A nanobody against glycine cleavage system H protein

The target was the H protein of the glycine cleavage system from Mycoplasmopsis, or possibly one domain of it. The site was an acidic surface formed by a short helix and neighboring loops, with nonpolar patches among the charges. The structures were computed, and every effect on binding was judged from a model's assessment of the predicted interface, not from experiment.

Target sequence: MKKLIGKFTLEYLDDKYEYVLRLTPDAQDELISIKELKILVKENSVYSTDELFMIIHTAKEEKEFKMPIKASIIKINNSILAKPSLISSVYDDENWIATLKDINKEEYDKLDEFAMWDRYQSLIS

Starting nanobody, numbered sequentially: EVQLQASGGGLVQAGGSLRLSCAASGRTDSVKGMAWFRQAPGKEREFVTAISRLGRFTSYTDSVKGRFTISRDNAKNTVYLEMNSLKPEDTAVYYCATVSGDGSYFSLKPEAYVYWGQGTQVTVSS

Co-folded model of the target and the binder:
Amino acid sequence: MKKLIGKFTLEYLDDKYEYVLRLTPDAQDELISIKELKILVKENSVYSTDELFMIIHTAKEEKEFKMPIKASIIKINNSILAKPSLISSVYDDENWIATLKDINKEEYDKLDEFAMWDRYQSLIS
Amino acid sequence: EVQLQASGGGLVQAGGSLRLSCAASGRTDSVKGMAWFRQAPGKEREFVTAISRLGRFTSYTDSVKGRFTISRDNAKNTVYLEMNSLKPEDTAVYYCATVSGDGSYFSLKPEAYVYWGQGTQVTVSS
């Protein structure tokens, strides 16, 4: 299940007790001609809500992204660092930004459910 | 400043098909993705399906997967919902909705959406 928070989704992985951070589809659609993507946070560190964590330079502008919730960073997706356009991929195994932990469960449970995108089922049918 | 007009509802027998349209007018350059909700008598509005602004992403509630198809024609500022294999439990008023600003079109909560069409009745008889 994915939850909505700002320009992001958070998917809780039950088997790992981890959360996966991704852009919403609309946030992805706003990224036209990505030139450069910088991640400003480090693995194994804790960051608070509203700390700047990512900057994306497009052909038209620089977009700043702030931490949507207090969390610890587990892993950063090295693939989007090497190829920034992957952040806007329609494939979930390409477009993830980071995995997180230590999110306040009560705050997470209050977030709006993201209508699960049926990408996997659409690819099968 | 965005107006949405839902149309195409009607009465159909179980197993039948309908095509709904949601036409946007006004400040259509601010329209992002579009969602369909439905409301049966005595029930809350529930999420049915959504499509992103560029059409690259779609989402369907489980009860309609494989039966309903959402699409859009951005030249006409219109979103379509093809409904096949209709069941009596699909009977509801269907509403299209969208957001402005940084809202999300894939929220399950009606409260996330700013602009709403007036709705179109779909009745499926057994």

At the outset, the binder's CDR2 lay against target Pro25, Gln28, Asp29, Val90 and Trp117, while CDR3 reached Phe114 and Ala115. Binder lysines 32, 65 and 109 paired with target Glu30, Asp118 and Asp112, respectively. Each mutant was made from, and compared with, the best design so far, called the incumbent.

The first mutation, Arg56Tyr in CDR2, was disfavored by the calculation. The arginine had formed a salt bridge with target Asp29, hydrogen-bonded to the backbone of Ser88 and rested against Val90. The mutant could not be placed reliably on the target, perhaps because a neutral ring could not replace the charge pair.

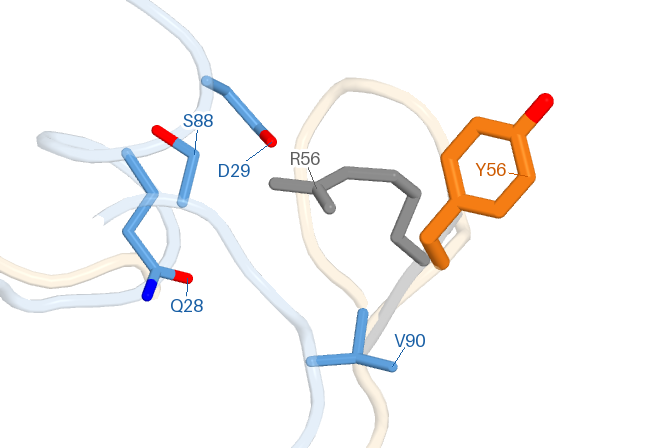
Arg56Tyr overlaid on the earlier pose near target Asp29, Ser88 and Val90, with the old side chain gray, the new one orange and target residues blue. Each close-up shows one of several predicted models, with close polar atoms joined by dashes; only those that persist from model to model count as bonds in the text.

Leu54Phe, also in CDR2, was expected to give a weaker binder. The leucine had lain against target Asp29. With phenylalanine no dependable binding geometry emerged, so the larger ring may have been hard to accommodate in this setting.

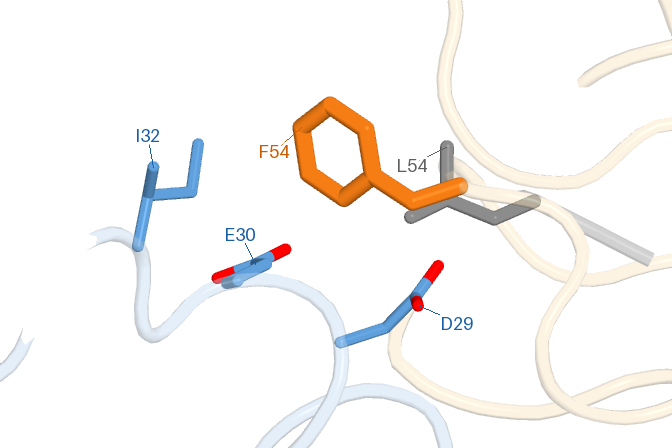
Leu54Phe with target Asp29, Glu30 and Ile32.

The calculation disfavored Phe57Met. This CDR2 ring had nestled among target Pro25, Gln28, Val90 and Trp117, and the mutant's placement was uncertain. Methionine is also hydrophobic, but its flexible chain probably could not match a broad, rigid face against proline and tryptophan.

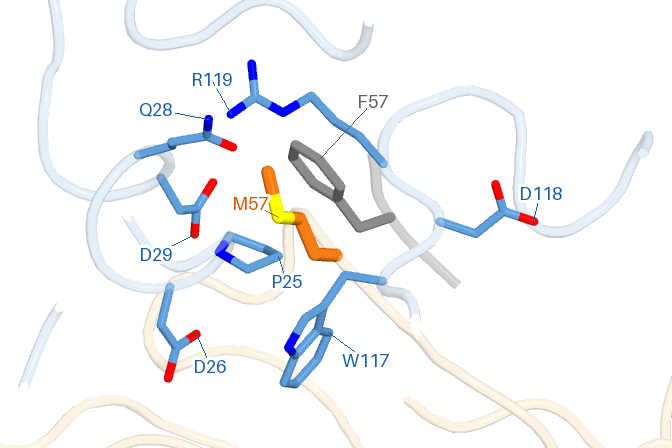
Phe57Met with target Pro25, Gln28 and Trp117.

Ser52Tyr in CDR2 was predicted to weaken binding. The serine had only grazed target Pro25, Asp26 and Asp29, and the tyrosine mutant found no convincing pose. Light contact need not mean spare room, and the ring may have crowded the helix.

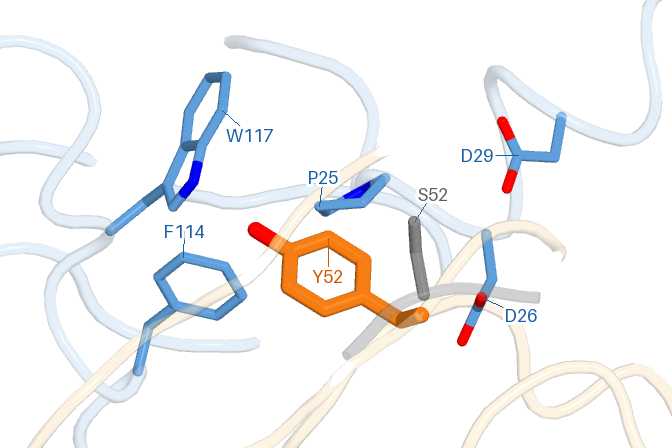
Ser52Tyr overlaid on the earlier pose near target Pro25, Asp26 and Asp29.

A mutant combining Arg56Lys and Thr58Tyr in CDR2 with Ser104Lys in CDR3 was disfavored by the calculation. Lysine kept the charge at position 56 but lacked the guanidinium group of the arginine that had engaged target Asp29 and Ser88. Binder Thr58 had brushed target Trp117, Asp118 and Ser122, and binder Ser104 had skirted Leu4, Thr24 and Asp26. The mutant had no reliable pose, and no single mutation could be blamed.

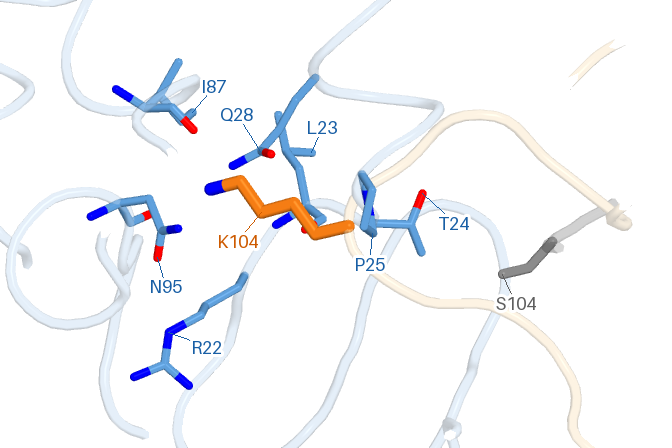
Ser104Lys overlaid on the earlier pose near target Thr24, Pro25 and Gln28.

Arg56Phe was expected to yield a weaker binder. Phenylalanine could offer neither the salt bridge to target Asp29 nor the hydrogen bond to Ser88, and the complex was poorly defined. Together with the tyrosine result, this suggested that nonpolar contact with target Val90 was not enough in the starting pose.

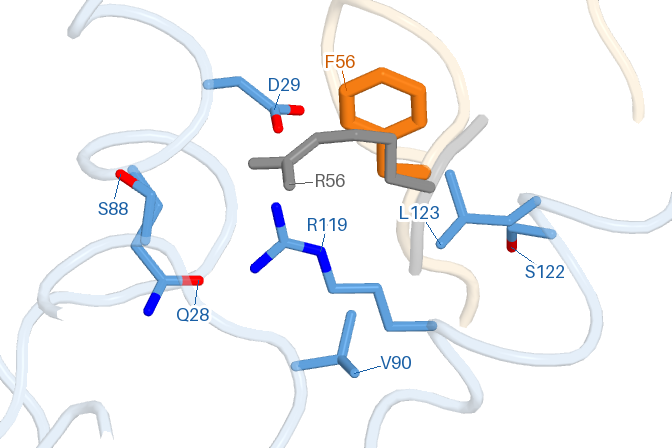
Arg56Phe with target Asp29, Ser88 and Val90.

The combination of Lys32Arg in CDR1, Leu54Phe in CDR2 and Tyr105Ile in CDR3 was favored by the calculation and became the incumbent. Binder Arg32 preserved the salt bridge to target Glu30. Binder Phe54 spread across target Asp29, Glu30 and Ile32 and made a backbone hydrogen bond to Asp29. The backbone of binder Ile105 bonded to target Asp26, where the tyrosine had held no lasting contact.

The pose also shifted. Binder Ser52 and Arg56 settled against target Asp29, and binder Arg53 paired with Glu30, while the hydrogen bonds from Arg53 and Arg56 to the target backbone were lost. The gain could not be assigned to one mutation, and Leu54Phe alone had been disfavored.

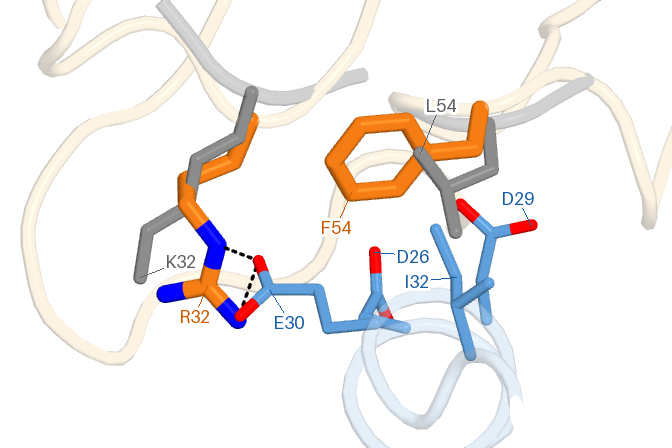
Leu54Phe and Lys32Arg, with the old binder overlaid on the new pose, near target Asp29, Glu30 and Ile32.

Arg32Tyr was predicted to bind more weakly than this incumbent. The salt bridge to target Glu30 disappeared, and the tyrosine made no persistent contact. New contacts from binder Ser52, Arg53 and Gly101 to target Asp26, Glu30 and Lys7, respectively, apparently did not make up for the missing charge.

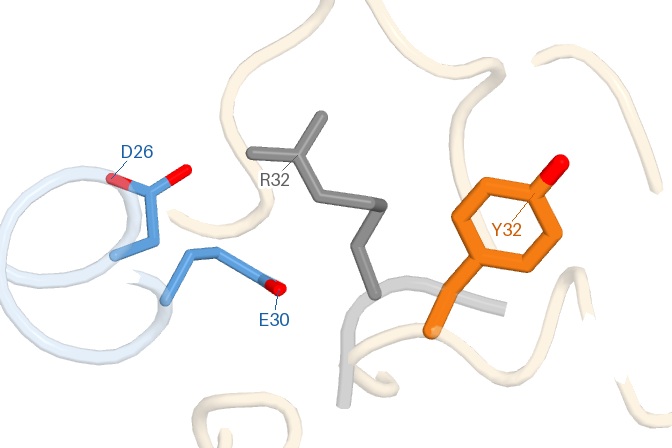
Arg32Tyr with target Asp26 and Glu30.

Ser104Leu was strongly disfavored by the calculation. In the incumbent, this CDR3 serine touched target Leu4 and hydrogen-bonded to Asp26. The mutant could not be positioned with confidence, plausibly because leucine removed the hydroxyl and forced nonpolar bulk against a carboxylate.

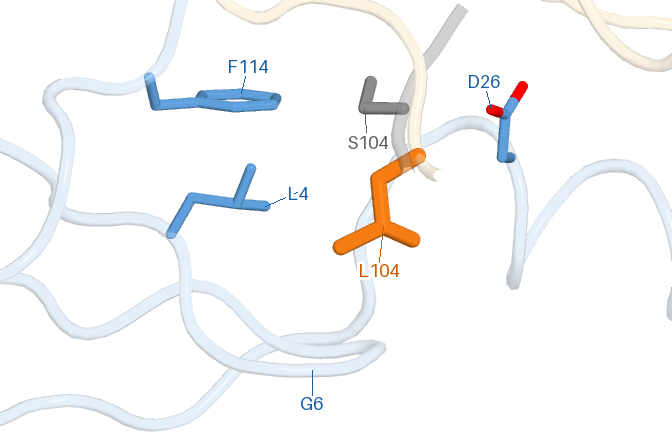
Ser104Leu with target Leu4, Asp26 and Phe114.

Leu108Met in CDR3 gave what was expected to be a weaker binder. Leucine had touched both target Ala115 and Trp117, whereas methionine kept only Ala115, and the neighboring binder Lys109 lost its salt bridge to target Asp112. The branched side chain may have seated this stretch of the loop better.

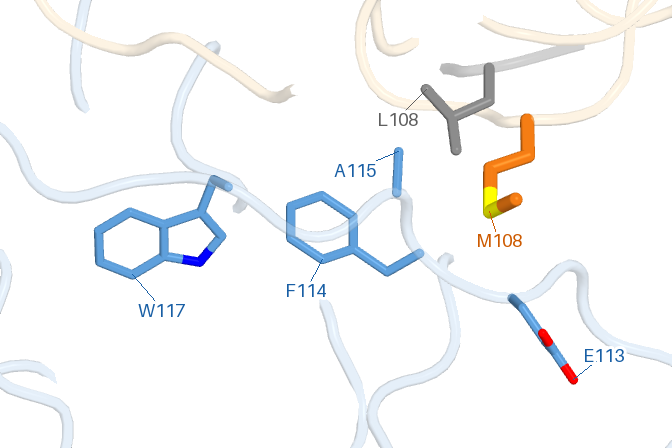
Leu108Met with target Ala115 and Trp117.

The calculation favored Ser107Asn in CDR3, and it was carried forward. The serine had made no consistent contact. Asparagine reached target Leu4 and Asp112 and hydrogen-bonded to the latter, so its longer polar side chain seemed to bridge a gap that serine could not.

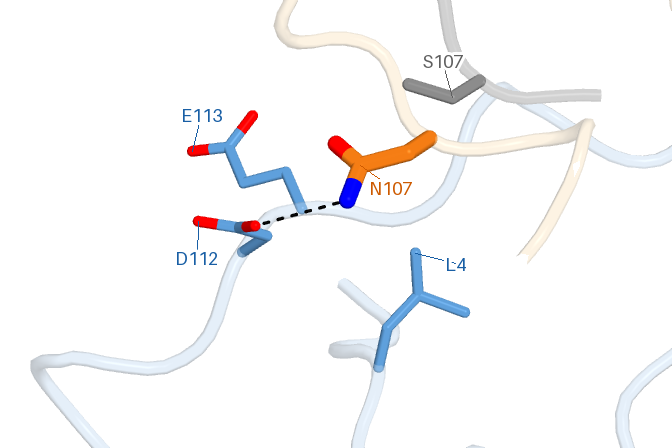
Ser107Asn with target Leu4 and Asp112.

Phe54Leu, a return to the original residue, was expected to give a stronger binder and produced the next incumbent. Both residues made the backbone hydrogen bond to target Asp29 and leaned on that residue, but leucine touched Ile32 where phenylalanine had by then been touching Glu30. A compact aliphatic group probably suited this spot better than a ring beside an acid.

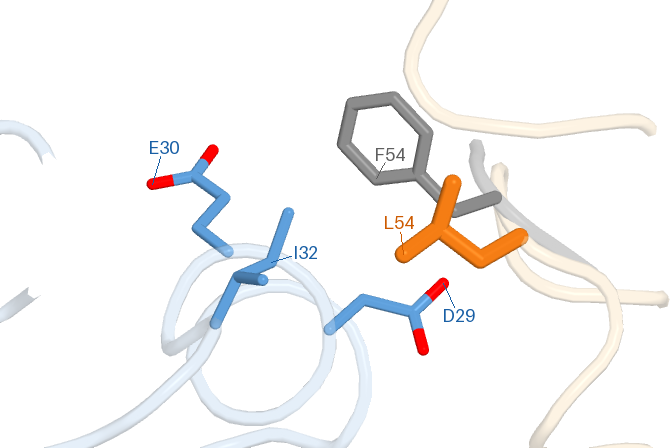
Phe54Leu with target Asp29, Glu30 and Ile32.

Leu54Met was disfavored by the calculation. Methionine retained the interactions with target Asp29 but lost Ile32. Elsewhere, binder Lys65 lost its salt bridge to target Asp118, binder Phe106 left Trp117, and binder Arg32 met Asp26 while approaching the like-charged Lys7. The cost may therefore have been spread across the interface.

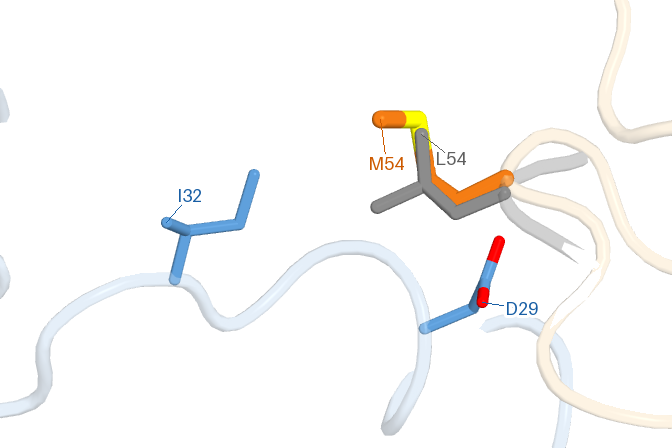
Leu54Met with target Asp29 and Ile32.

Ile105Ala in CDR3 was predicted to strengthen binding and was retained. Alanine kept the same hydrogen bond to target Asp26, which came from the binder's backbone and needed no large side chain. The contacts did not explain the improvement.

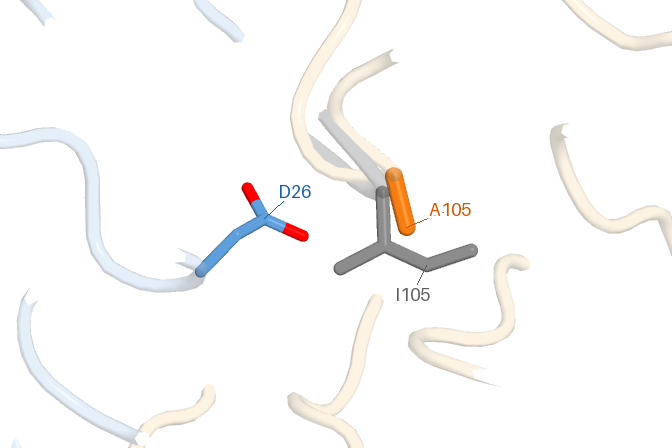
Ile105Ala with target Asp26.

Leu54Tyr was expected to make a weaker binder. Tyrosine preserved the backbone hydrogen bond and the contacts with target Asp29 and Ile32, and added Glu30. As with phenylalanine, a ring beside that acid may have been a poor match, though no lost contact accounted for the result.

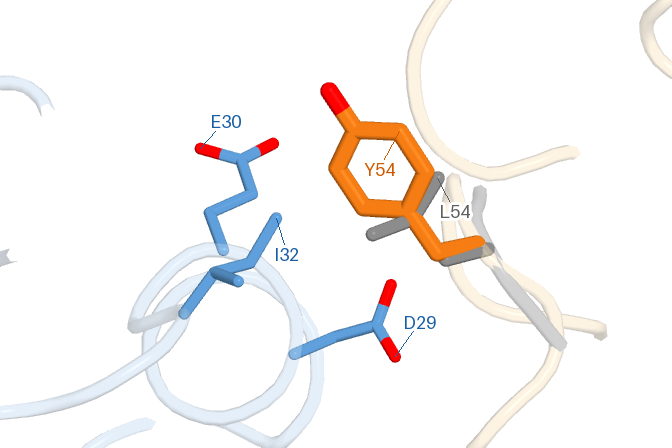
Leu54Tyr with target Asp29, Glu30 and Ile32.

The calculation strongly disfavored Ser52Lys. The serine by then sat against target Asp29 and hydrogen-bonded to it, and the lysine mutant had no trustworthy pose. As with tyrosine here, size was the likely difficulty, even though the charge complemented the nearby acids.

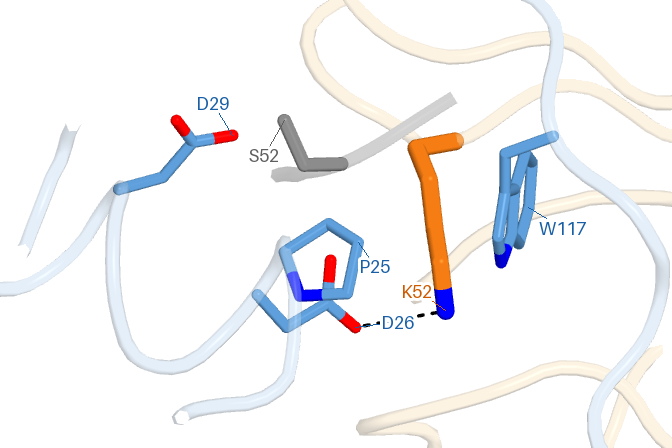
Ser52Lys with target Pro25, Asp26 and Asp29.

The best design overall carried Lys32Arg, Tyr105Ala and Ser107Asn, with Leu54 restored. It had a confidently modelled interface and was expected to be a much stronger binder than the starting nanobody.

Final sequence: EVQLQASGGGLVQAGGSLRLSCAASGRTDSVRGMAWFRQAPGKEREFVTAISRLGRFTSYTDSVKGRFTISRDNAKNTVYLEMNSLKPEDTAVYYCATVSGDGSAFNLKPEAYVYWGQGTQVTVSS

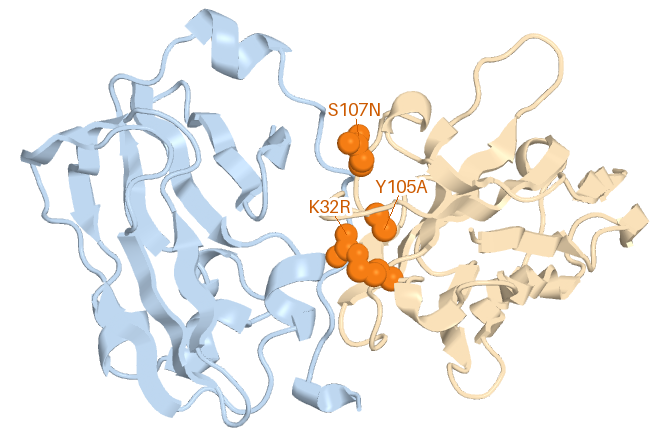
The final complex, with the target pale blue, the binder pale orange and side chains that differ from the start as orange spheres.

For this target, the predictions favored small polar residues close against the acids: binder Ser52 at target Asp29, Ser104 at Asp26 and Asn107 at Asp112. Nonpolar contact came from binder Phe57 against target Pro25, Val90 and Trp117, Leu54 against Ile32, and Leu108 against Ala115. Alanine was preferred to isoleucine at binder position 105, where the backbone made the bond. Binder Phe106, lying on target Pro25 and Phe114, and the salt bridges from Lys65 and Lys109 also supported the final interface, but were never varied. Arginine was preferred to the aromatic residues tried at binder positions 32 and 56, although neither arginine was among the final design's steady contacts.

The calculations argued against enlarging binder Ser52 or Ser104, putting methionine at positions 54, 57 or 108, or replacing Leu54 with an aromatic ring. Acidic as the site was, they favored a close fit and well-placed hydrogen bonds over added bulk or extra positive charge.